The target was a putative transcriptional regulator from Staphylococcus, possibly a single domain of the full protein. Its binding site was formed mainly by helices and neighbouring loops, and the binder was a 120-residue nanobody (VHH). No experiment stands behind the structures or binding outcomes described here; all were computed.

Target sequence: MRFTDMAVVFDKAQSILNNNHAITESYIPSALEREKFASTFIGNAISMPHGNPKEVLKSHVIVFKHEQGLLWKQNKVKLVFFLAITEADIPIMKKIIHNIADLTENDVDQYLLLDEQVLQKKIMTLIRE

Starting nanobody: EVQLVESGGGLVQAGGSLRLSCAASGFTVSSNIMTWYRQAPGKEREWVAAISSSGNTAYADSVKGRFTISRDNSKNTVYLQMNSLKPEDTAVYYCNVKLWDSSGEEHDYWGQGTQVTVSS

The two are predicted to dock like this:
């Protein structure tokens, strides 16, 4: 039983963001609270967890891939876009969210096949567009 | 003032159809991601379907092929066409939008919900 699959993603994101001095202690709790009543699952096996921008010191986007899918509450997720975006970068976050929401199932399947360097370039295009 | 009002629920026999509406005010439907959720008694609220600002749609596996989300931008309204209804579709259906205020804080807005009851 994998009732904690989402928790593993949040733990890994916390470690990465702390190692980069990117967040306060309150960021991950704020992201978990947001997930509680209106999950950041957007369909097509994608979720995009994010928390309170006031708790972000440096903007980061972390992408987790899971080919078999992980349990995200009641949904299977294959791509997680973990967002930590500062208040100053909120206009960019809105754009990122809209661009991620336009990814189709076919796009997700393609992203899963990409190696890390190609995927990073694809993500940077989503951020910039 | 942001407001979402669901309508179109009712009692229907299994195999039947219903069309739900979510009338929105205080924001523009076509500029946002609009989502339908449902909640059966004693269960957590469940994601059902979403339509992006560009019109891209997504569905939960349990409803794919049976439900269709759409919108009418001139009426600022989102729809959920539900076909081939099953008793397990019985729930209160809510529409949802996430909006950002001027300070950059994200808020969820929900309607009051509309009851769908599917009898066997």
């Amino acid at each position: 039983m994998r009732f904690t699959d989402m928790a593993v993603v949040f733990d890994k994101a916390q470690s990465i963001l702390n190692n980069n001095h990117a967040i306060t202690e309150s960021y991950i709790p704020s992201a978990l609270e947001r997930e509680k009543f209106a999950s950041t699952f957007i369909g097509n096996a994608i979720s995009m967890p994010h928390g309170n921008p006031k708790e972000v010191l440096k903007s980061h986007v972390i992408v987790f891939k899971h080919e078999q899918g992980l349990l995200w509450k009641q949904n299977k997720v294959k791509l997680v876009f973990f967002l930590a975006i500062t208040e100053a970068d909120i206009p960019i976050m809105k754009k990122i969210i809209h661009n991620i929401a336009d990814l189709t199932e076919n796009d997700v399947d393609q992203y899963l096949l990409l190696d890390e360097q190609v995927l990073q370039k694809k993500i940077m295009t989503l951020i910039r567009e | 003032e942001v407001q979402l009002v669901e309508s179109g629920g009712g009692l229907v026999q299994a195999g039947g159809s219903l069309r739900l509406s979510c009338a929105a005010s205080g924001f523009t439907v076509s500029s946002n991601i609009m989502t339908w959720y449902r909640q059966a008694p004693g269960k957590e609220r469940e994601w059902v379907a979403a339509i992006s600002s560009s019109g891209n749609t997504a569905y939960a596996d349990s409803v794919k092929g049976r439900f269709t989300i759409s919108r009418d931008n001139s009426k600022n309204t989102v729809y959920l066409q539900m076909n081939s209804l099953k008793p397990e579709d019985t729930a209160v259906y809510y529409c949802n939008v996430k909006l950002w205020d001027s300070s950059g804080e994200e808020h969820d807005y929900w309607g009051q919900g509309t009851q769908v009851t599917v009898s066997s």

Residues were numbered sequentially along each chain, without an antibody numbering scheme. In the starting model, the nanobody's CDR1 and CDR2 met target A101–L103, while CDR3 reached target I90, M93 and K94 as well as R34, A38 and H50. In the framework, W47 lay on the target's F41–G43 loop and K64 formed a salt bridge with target E105. Every mutation below was in the nanobody.

## Step 1: W100I and E106Y

Both mutations fell in CDR3. W100 had packed against target I90, M93 and K94, and E106 had formed a salt bridge with target R34 and a hydrogen bond with target H50. The pair was expected to weaken binding greatly relative to the starting design, which was retained. No reliable pose emerged. Losing a broad aromatic surface and a charge pair together could account for this, but their shares could not be separated.

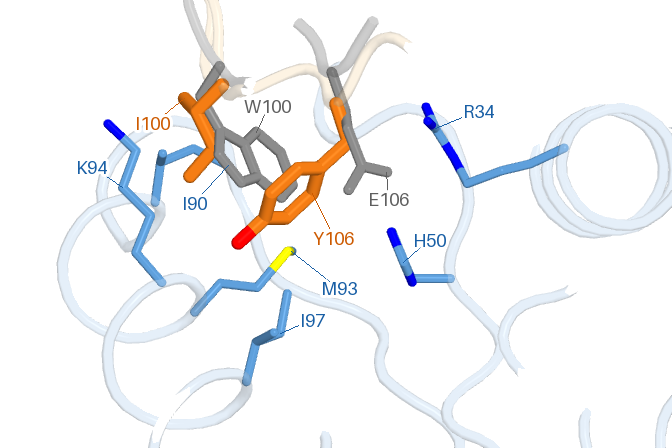
W100I and E106Y, laid onto the earlier design's pose near target R34, H50, I90, M93 and K94, with old side chains in gray, new ones in orange and target residues in blue. In every panel, a dashed line is a polar contact in that particular model; the description keeps to bonds found in a majority of the models.

## Step 2: W100D

W100D alone put a small, acidic side chain in place of the indole resting on target I90, M93 and K94. Relative to the starting design, predicted binding deteriorated sharply, and the mutation was dropped. The variant could not be placed on the target with confidence. Despite the nearby lysine, this patch probably needed nonpolar cover, which aspartate could not supply.

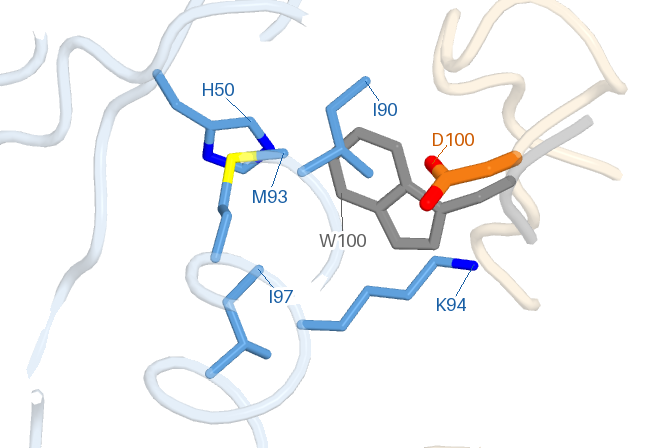
W100D with target I90, M93, K94 and I97.

## Step 3: D108V

D108, in CDR3, had only grazed target A38. With D108V in place, the target was predicted to be engaged about as well as by the starting design, which remained the best design so far. The valine brushed target R34, F37 and A38, and nanobody W100 gained packing against target I97. Position 108 appeared to lie at the rim of the interface, where exchanging a charge for a small hydrophobic group mattered little.

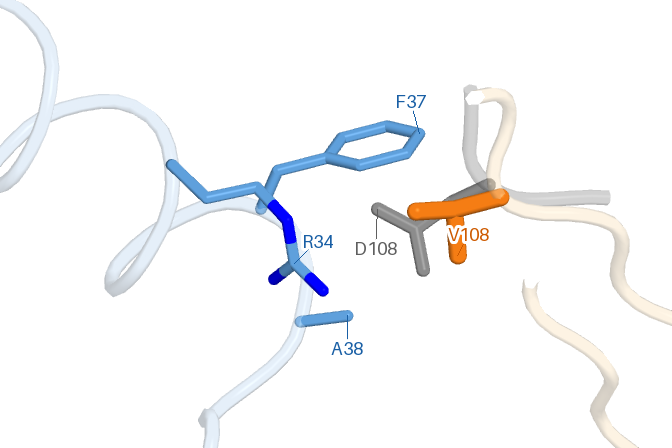
D108V with target R34, F37 and A38.

## Step 4: S54H and K98F

S54, in CDR2, had hydrogen-bonded to target D102, and K98, in CDR3, to the backbone of target A38. When S54H and K98F were introduced, the computed verdict for binding was severe impairment, and the pair was not kept. No dependable pose was obtained. Each mutation replaced a hydrogen-bonding side chain with a ring, and this step alone could not show which was responsible.

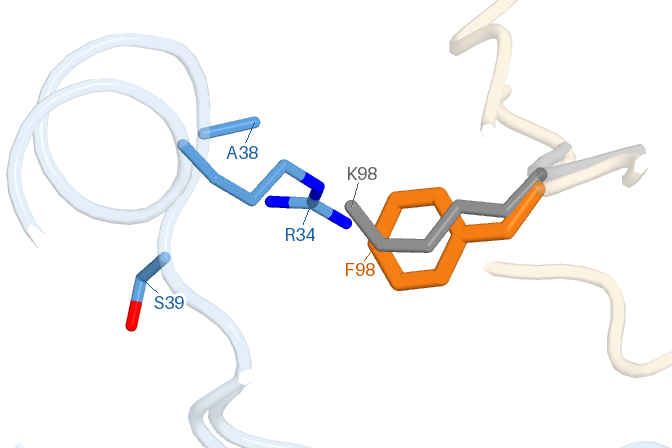
K98F with target R34, A38 and S39.

## Step 5: T57I and E106M

T57, in CDR2, had made only marginal contact with target N44, whereas E106 had paired with target R34 and H50. Together, T57I and E106M were expected to weaken binding markedly, so the starting design stood. The complex could not be modelled with confidence. Methionine has roughly the reach of glutamate but no charge, making the lost salt bridge a plausible cause, although an effect of T57I was not excluded.

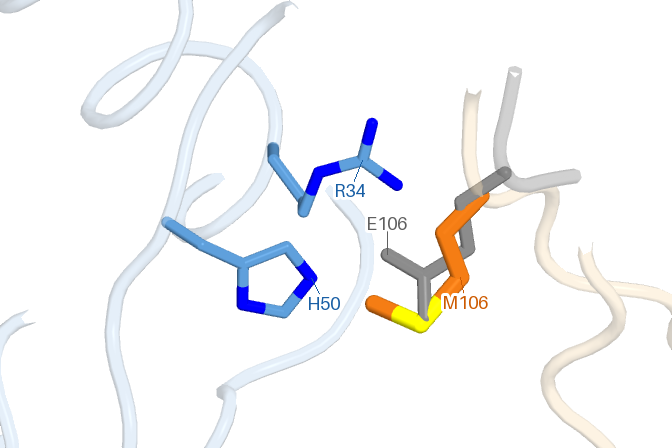
E106M with target R34 and H50.

## Step 6: S53Q and W100I

S53, in CDR2, had lain just within reach of target H98, and W100 had covered target I90, M93 and K94. With these changed to glutamine and isoleucine, modelled binding deteriorated relative to the starting design, and neither mutation was adopted. Q53 packed against target H98 and hydrogen-bonded to it, while I100 kept target M93 and K94 but lost I90. The reduced coverage at position 100 may have outweighed the new bond, suggesting that size mattered there as well as hydrophobicity.

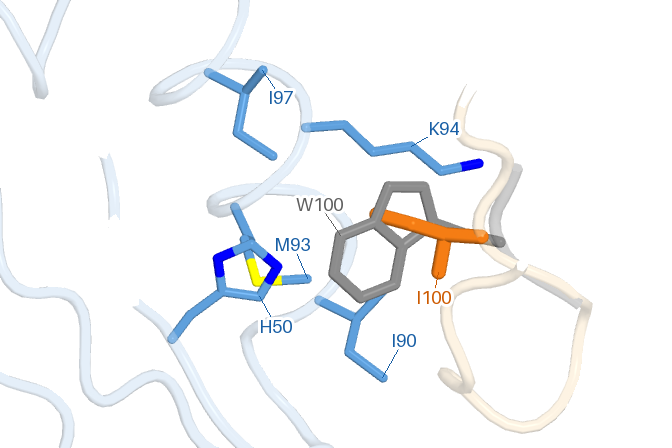
W100I with target I90, M93, K94 and I97.

## Step 7: I33Y and N56D

I33, in CDR1, had packed on target A101. N56, in CDR2, had hydrogen-bonded to the backbone of target A101 and L103 and rested against target D102. With I33Y and N56D in place, the target was predicted to be engaged far worse than by the starting design, and both were discarded. No convincing pose was found. Tyrosine may have been too bulky beside target A101, or the aspartate may have been repelled by target D102.

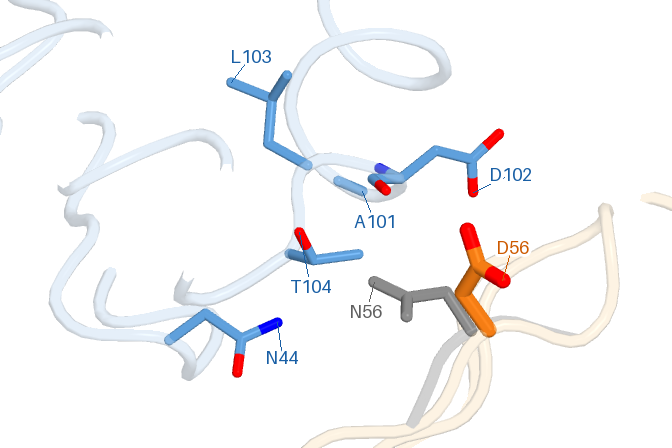
N56D with target N44, A101, D102, L103 and T104.

## Step 8: S53R and D108V

S53 and D108 had made only glancing contacts, with target H98 and A38 respectively. When S53R and D108V were introduced, the predicted verdict was improvement, and this variant became the best design so far. R53 packed on target H98, V108 packed on target A38, and nanobody W100 extended to target I97. Because D108V alone had been neutral in step 3, the gain probably depended on the arginine, alone or in concert with the valine. Its long side chain could lie along a histidine that serine had hardly reached.

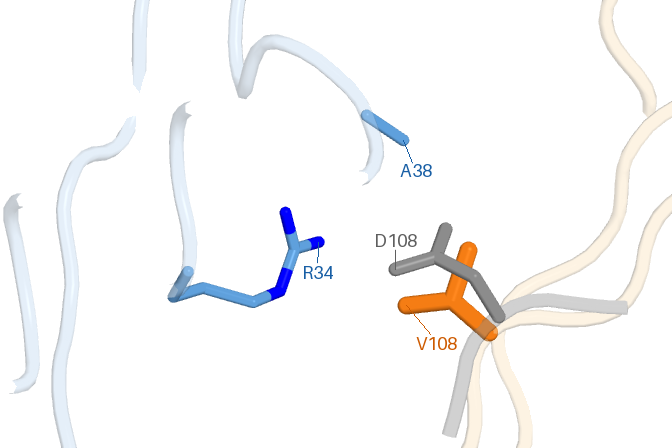
D108V with target R34 and A38.

## Step 9: R53L

R53L replaced the arginine that had packed on target H98 with a shorter, purely nonpolar side chain. It was expected to weaken binding compared with the best design so far, so R53 stayed. Leucine still packed on target H98, but nanobody N56 lost its hydrogen bonds to the backbone of target A101 and L103. Contact with the histidine was apparently not enough. The length or charge of arginine may have helped seat CDR2 near the acidic target D102.

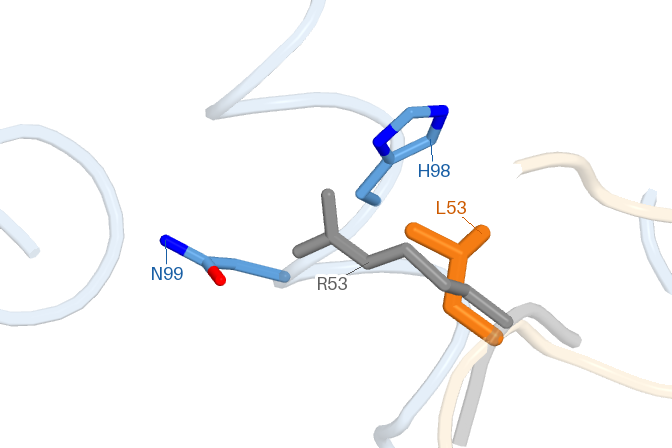
R53L with target H98 and N99.

## Step 10: I33G and T57Y

I33G removed the side chain that had packed on target A101, and T57Y enlarged one that had skimmed target N44. Relative to the best design so far, computed binding deteriorated substantially, and the pair was set aside. G33 made no lasting contact, and Y57 still only skimmed target N44. Nanobody R53 gained a hydrogen bond to target H98, but N56 lost its hold on target A101, D102 and L103. A gap left by glycine may have loosened this region, though the tyrosine could also have disturbed CDR2.

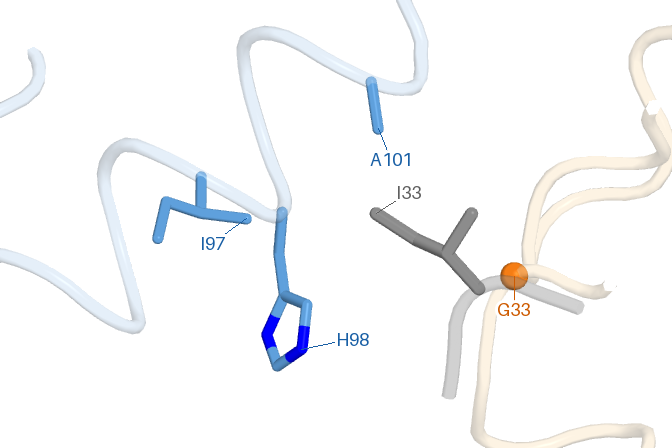
I33G with target I97, H98 and A101.

## Step 11: I33R and S54Y

I33 had rested on target A101, and S54 had hydrogen-bonded to target D102. With I33R and S54Y in place, the target was predicted to be engaged much less well than by the best design so far, which was retained. The variant had no trustworthy pose. Both replacements were considerably larger than the originals and may have crowded a closely fitting part of the interface, but neither was tested alone.

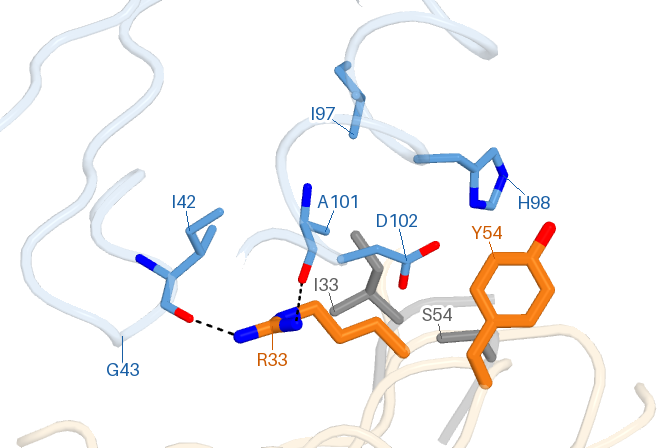
I33R and S54Y with target I42, G43, I97, H98, A101 and D102.

## Step 12: N56S and W100D

N56 had contacted target A101, D102 and L103, and W100 had packed on target I90, M93, K94 and I97. When N56S and W100D were introduced, the modelled verdict was major impairment, and neither was carried forward. The nanobody adopted a different pose, with D100 against target Q68 and S56 faintly touching target Q110 and L113. As W100D had been damaging by itself in step 2, it was probably sufficient to explain the loss of the original pose.

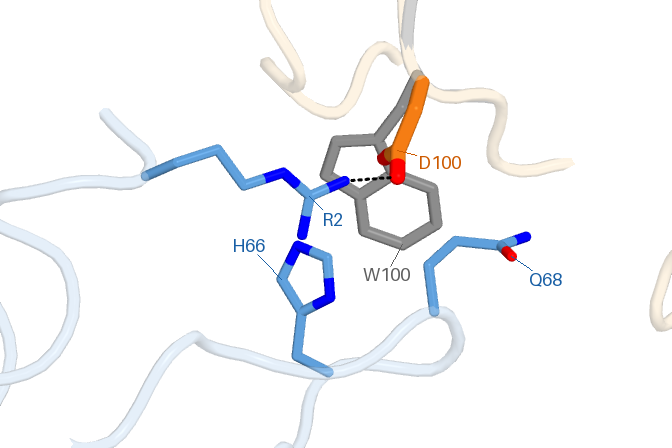
W100D with target R2, H66 and Q68, with the old binder laid onto the new pose.

## Step 13: K98F

In the best design so far, K98 of CDR3 made only light contact with target R34, A38 and S39. K98F alone was expected to improve binding greatly, and it was carried forward with R53 and V108. The phenylalanine packed on target I97, which nanobody W100 also touched. An aromatic ring probably suited this hydrophobic surface better than a charged lysine lying near target R34. The result also pointed to S54H as the likelier liability in step 4, although the two backgrounds differed.

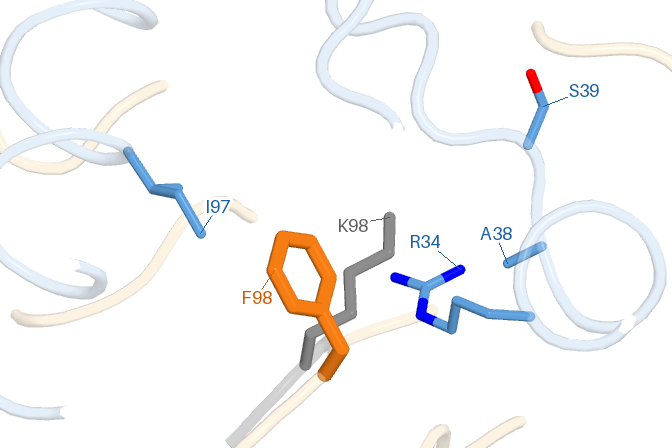
K98F with target R34, A38, S39 and I97.

## Step 14: N56S

N56S alone shortened the CDR2 side chain that had packed on target D102 and bonded to the backbone of target A101 and L103. Relative to the best design so far, predicted binding persisted essentially unchanged, and N56 was kept. The serine made only slight contact with target A101 and D102. The asparagine's hydrogen bonds thus seemed dispensable in this background, so their loss in steps 9 and 10 may have been a symptom of poorer fit more than its cause.

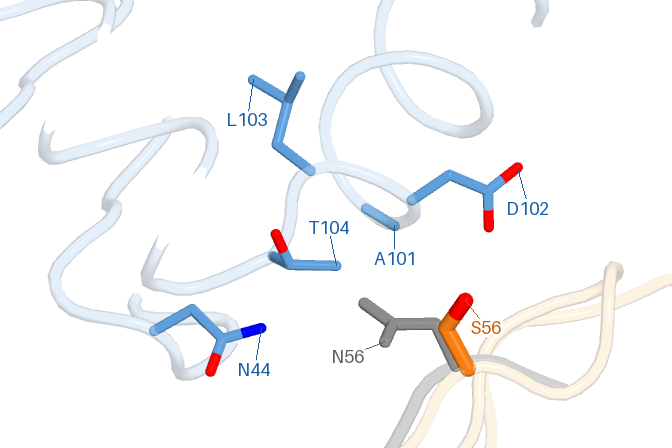
N56S with target N44, A101, D102, L103 and T104.

## Step 15: N96Y and G104N

Both positions lay in CDR3, where N96 had scarcely touched target A38 and G104 had passed close to target P53 and I90. With N96Y and G104N in place, the target was predicted to be engaged better than by the best design so far, and both were adopted. Y96 packed on target A38, while N104 packed on target I90 and hydrogen-bonded to target K94. Each larger side chain appeared to turn a marginal contact into a firm one, but this step could not apportion the gain.

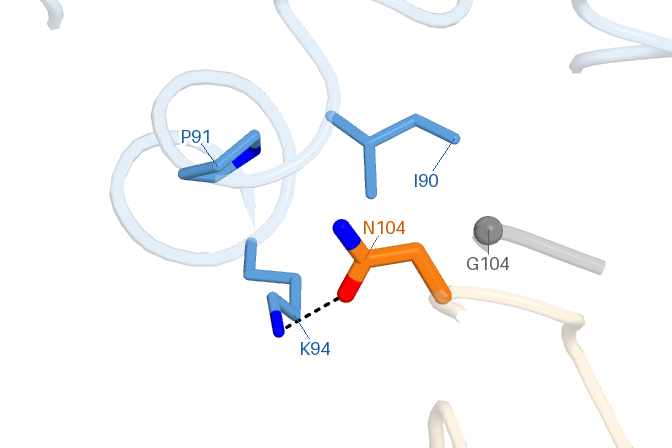
G104N with target I90, P91 and K94.

## Step 16: Y96I

Y96I exchanged the tyrosine packed on target A38 for a smaller, branched side chain. When it was introduced, the computed verdict was impairment, and Y96 was retained. Isoleucine made no steady contact with the target. Like the original asparagine, it was probably too short to pack on target A38, which supported a contribution from the tyrosine in step 15.

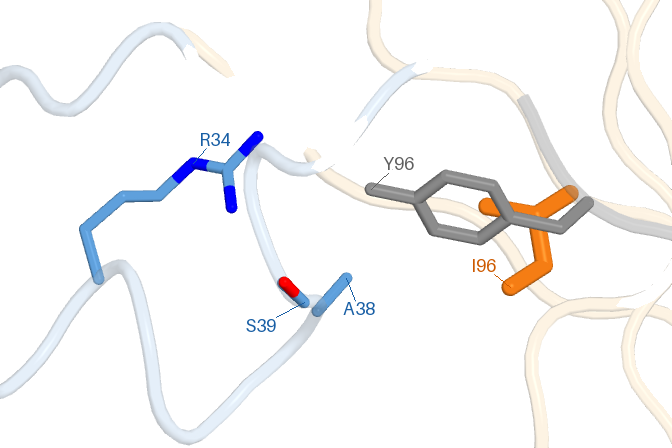
Y96I with target R34, A38 and S39.

## Final design

The best design overall came from step 15 and carried S53R, N96Y, K98F, G104N and D108V. Its interface was modelled with confidence, and it was predicted to bind far better than the starting nanobody.

Final nanobody: EVQLVESGGGLVQAGGSLRLSCAASGFTVSSNIMTWYRQAPGKEREWVAAISRSGNTAYADSVKGRFTISRDNSKNTVYLQMNSLKPEDTAVYYCYVFLWDSSNEEHVYWGQGTQVTVSS

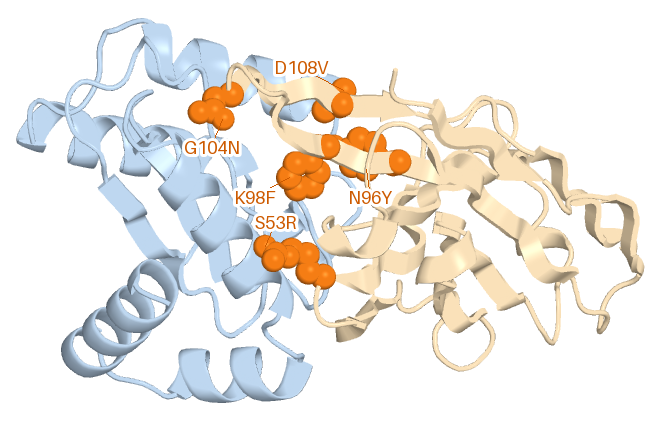
The whole final complex, with the target in pale blue, the nanobody in pale orange and the side chains that differ from the start as orange spheres.

## What the predictions favored

The predictions most clearly favored aromatic side chains in CDR3: W100 over target M93, K94 and I97, F98 against target I97, and Y96 reaching target A38. They also favored arginine over serine or leucine at nanobody position 53, beside target H98. N104 added contacts with target I90 and K94, though its effect was never isolated.

The best designs kept I33 against target A101, the small hydroxyl-bearing S52 and S54 at target D102, and an acidic E106 facing target R34 and H50. Replacements at nanobody positions 33, 54 and 106 always fared badly, but were tested only in pairs. S52 and the framework contacts of W47 and K64 were never varied. Nanobody position 56 tolerated serine, and position 108 accepted either aspartate or valine.

The predictions argued against an acidic or smaller residue at nanobody position 100 and shorter side chains at position 96. More tentatively, they disfavored glycine or bulky residues at 33, rings at 54, a negative charge at 56, and loss of the negative charge at 106.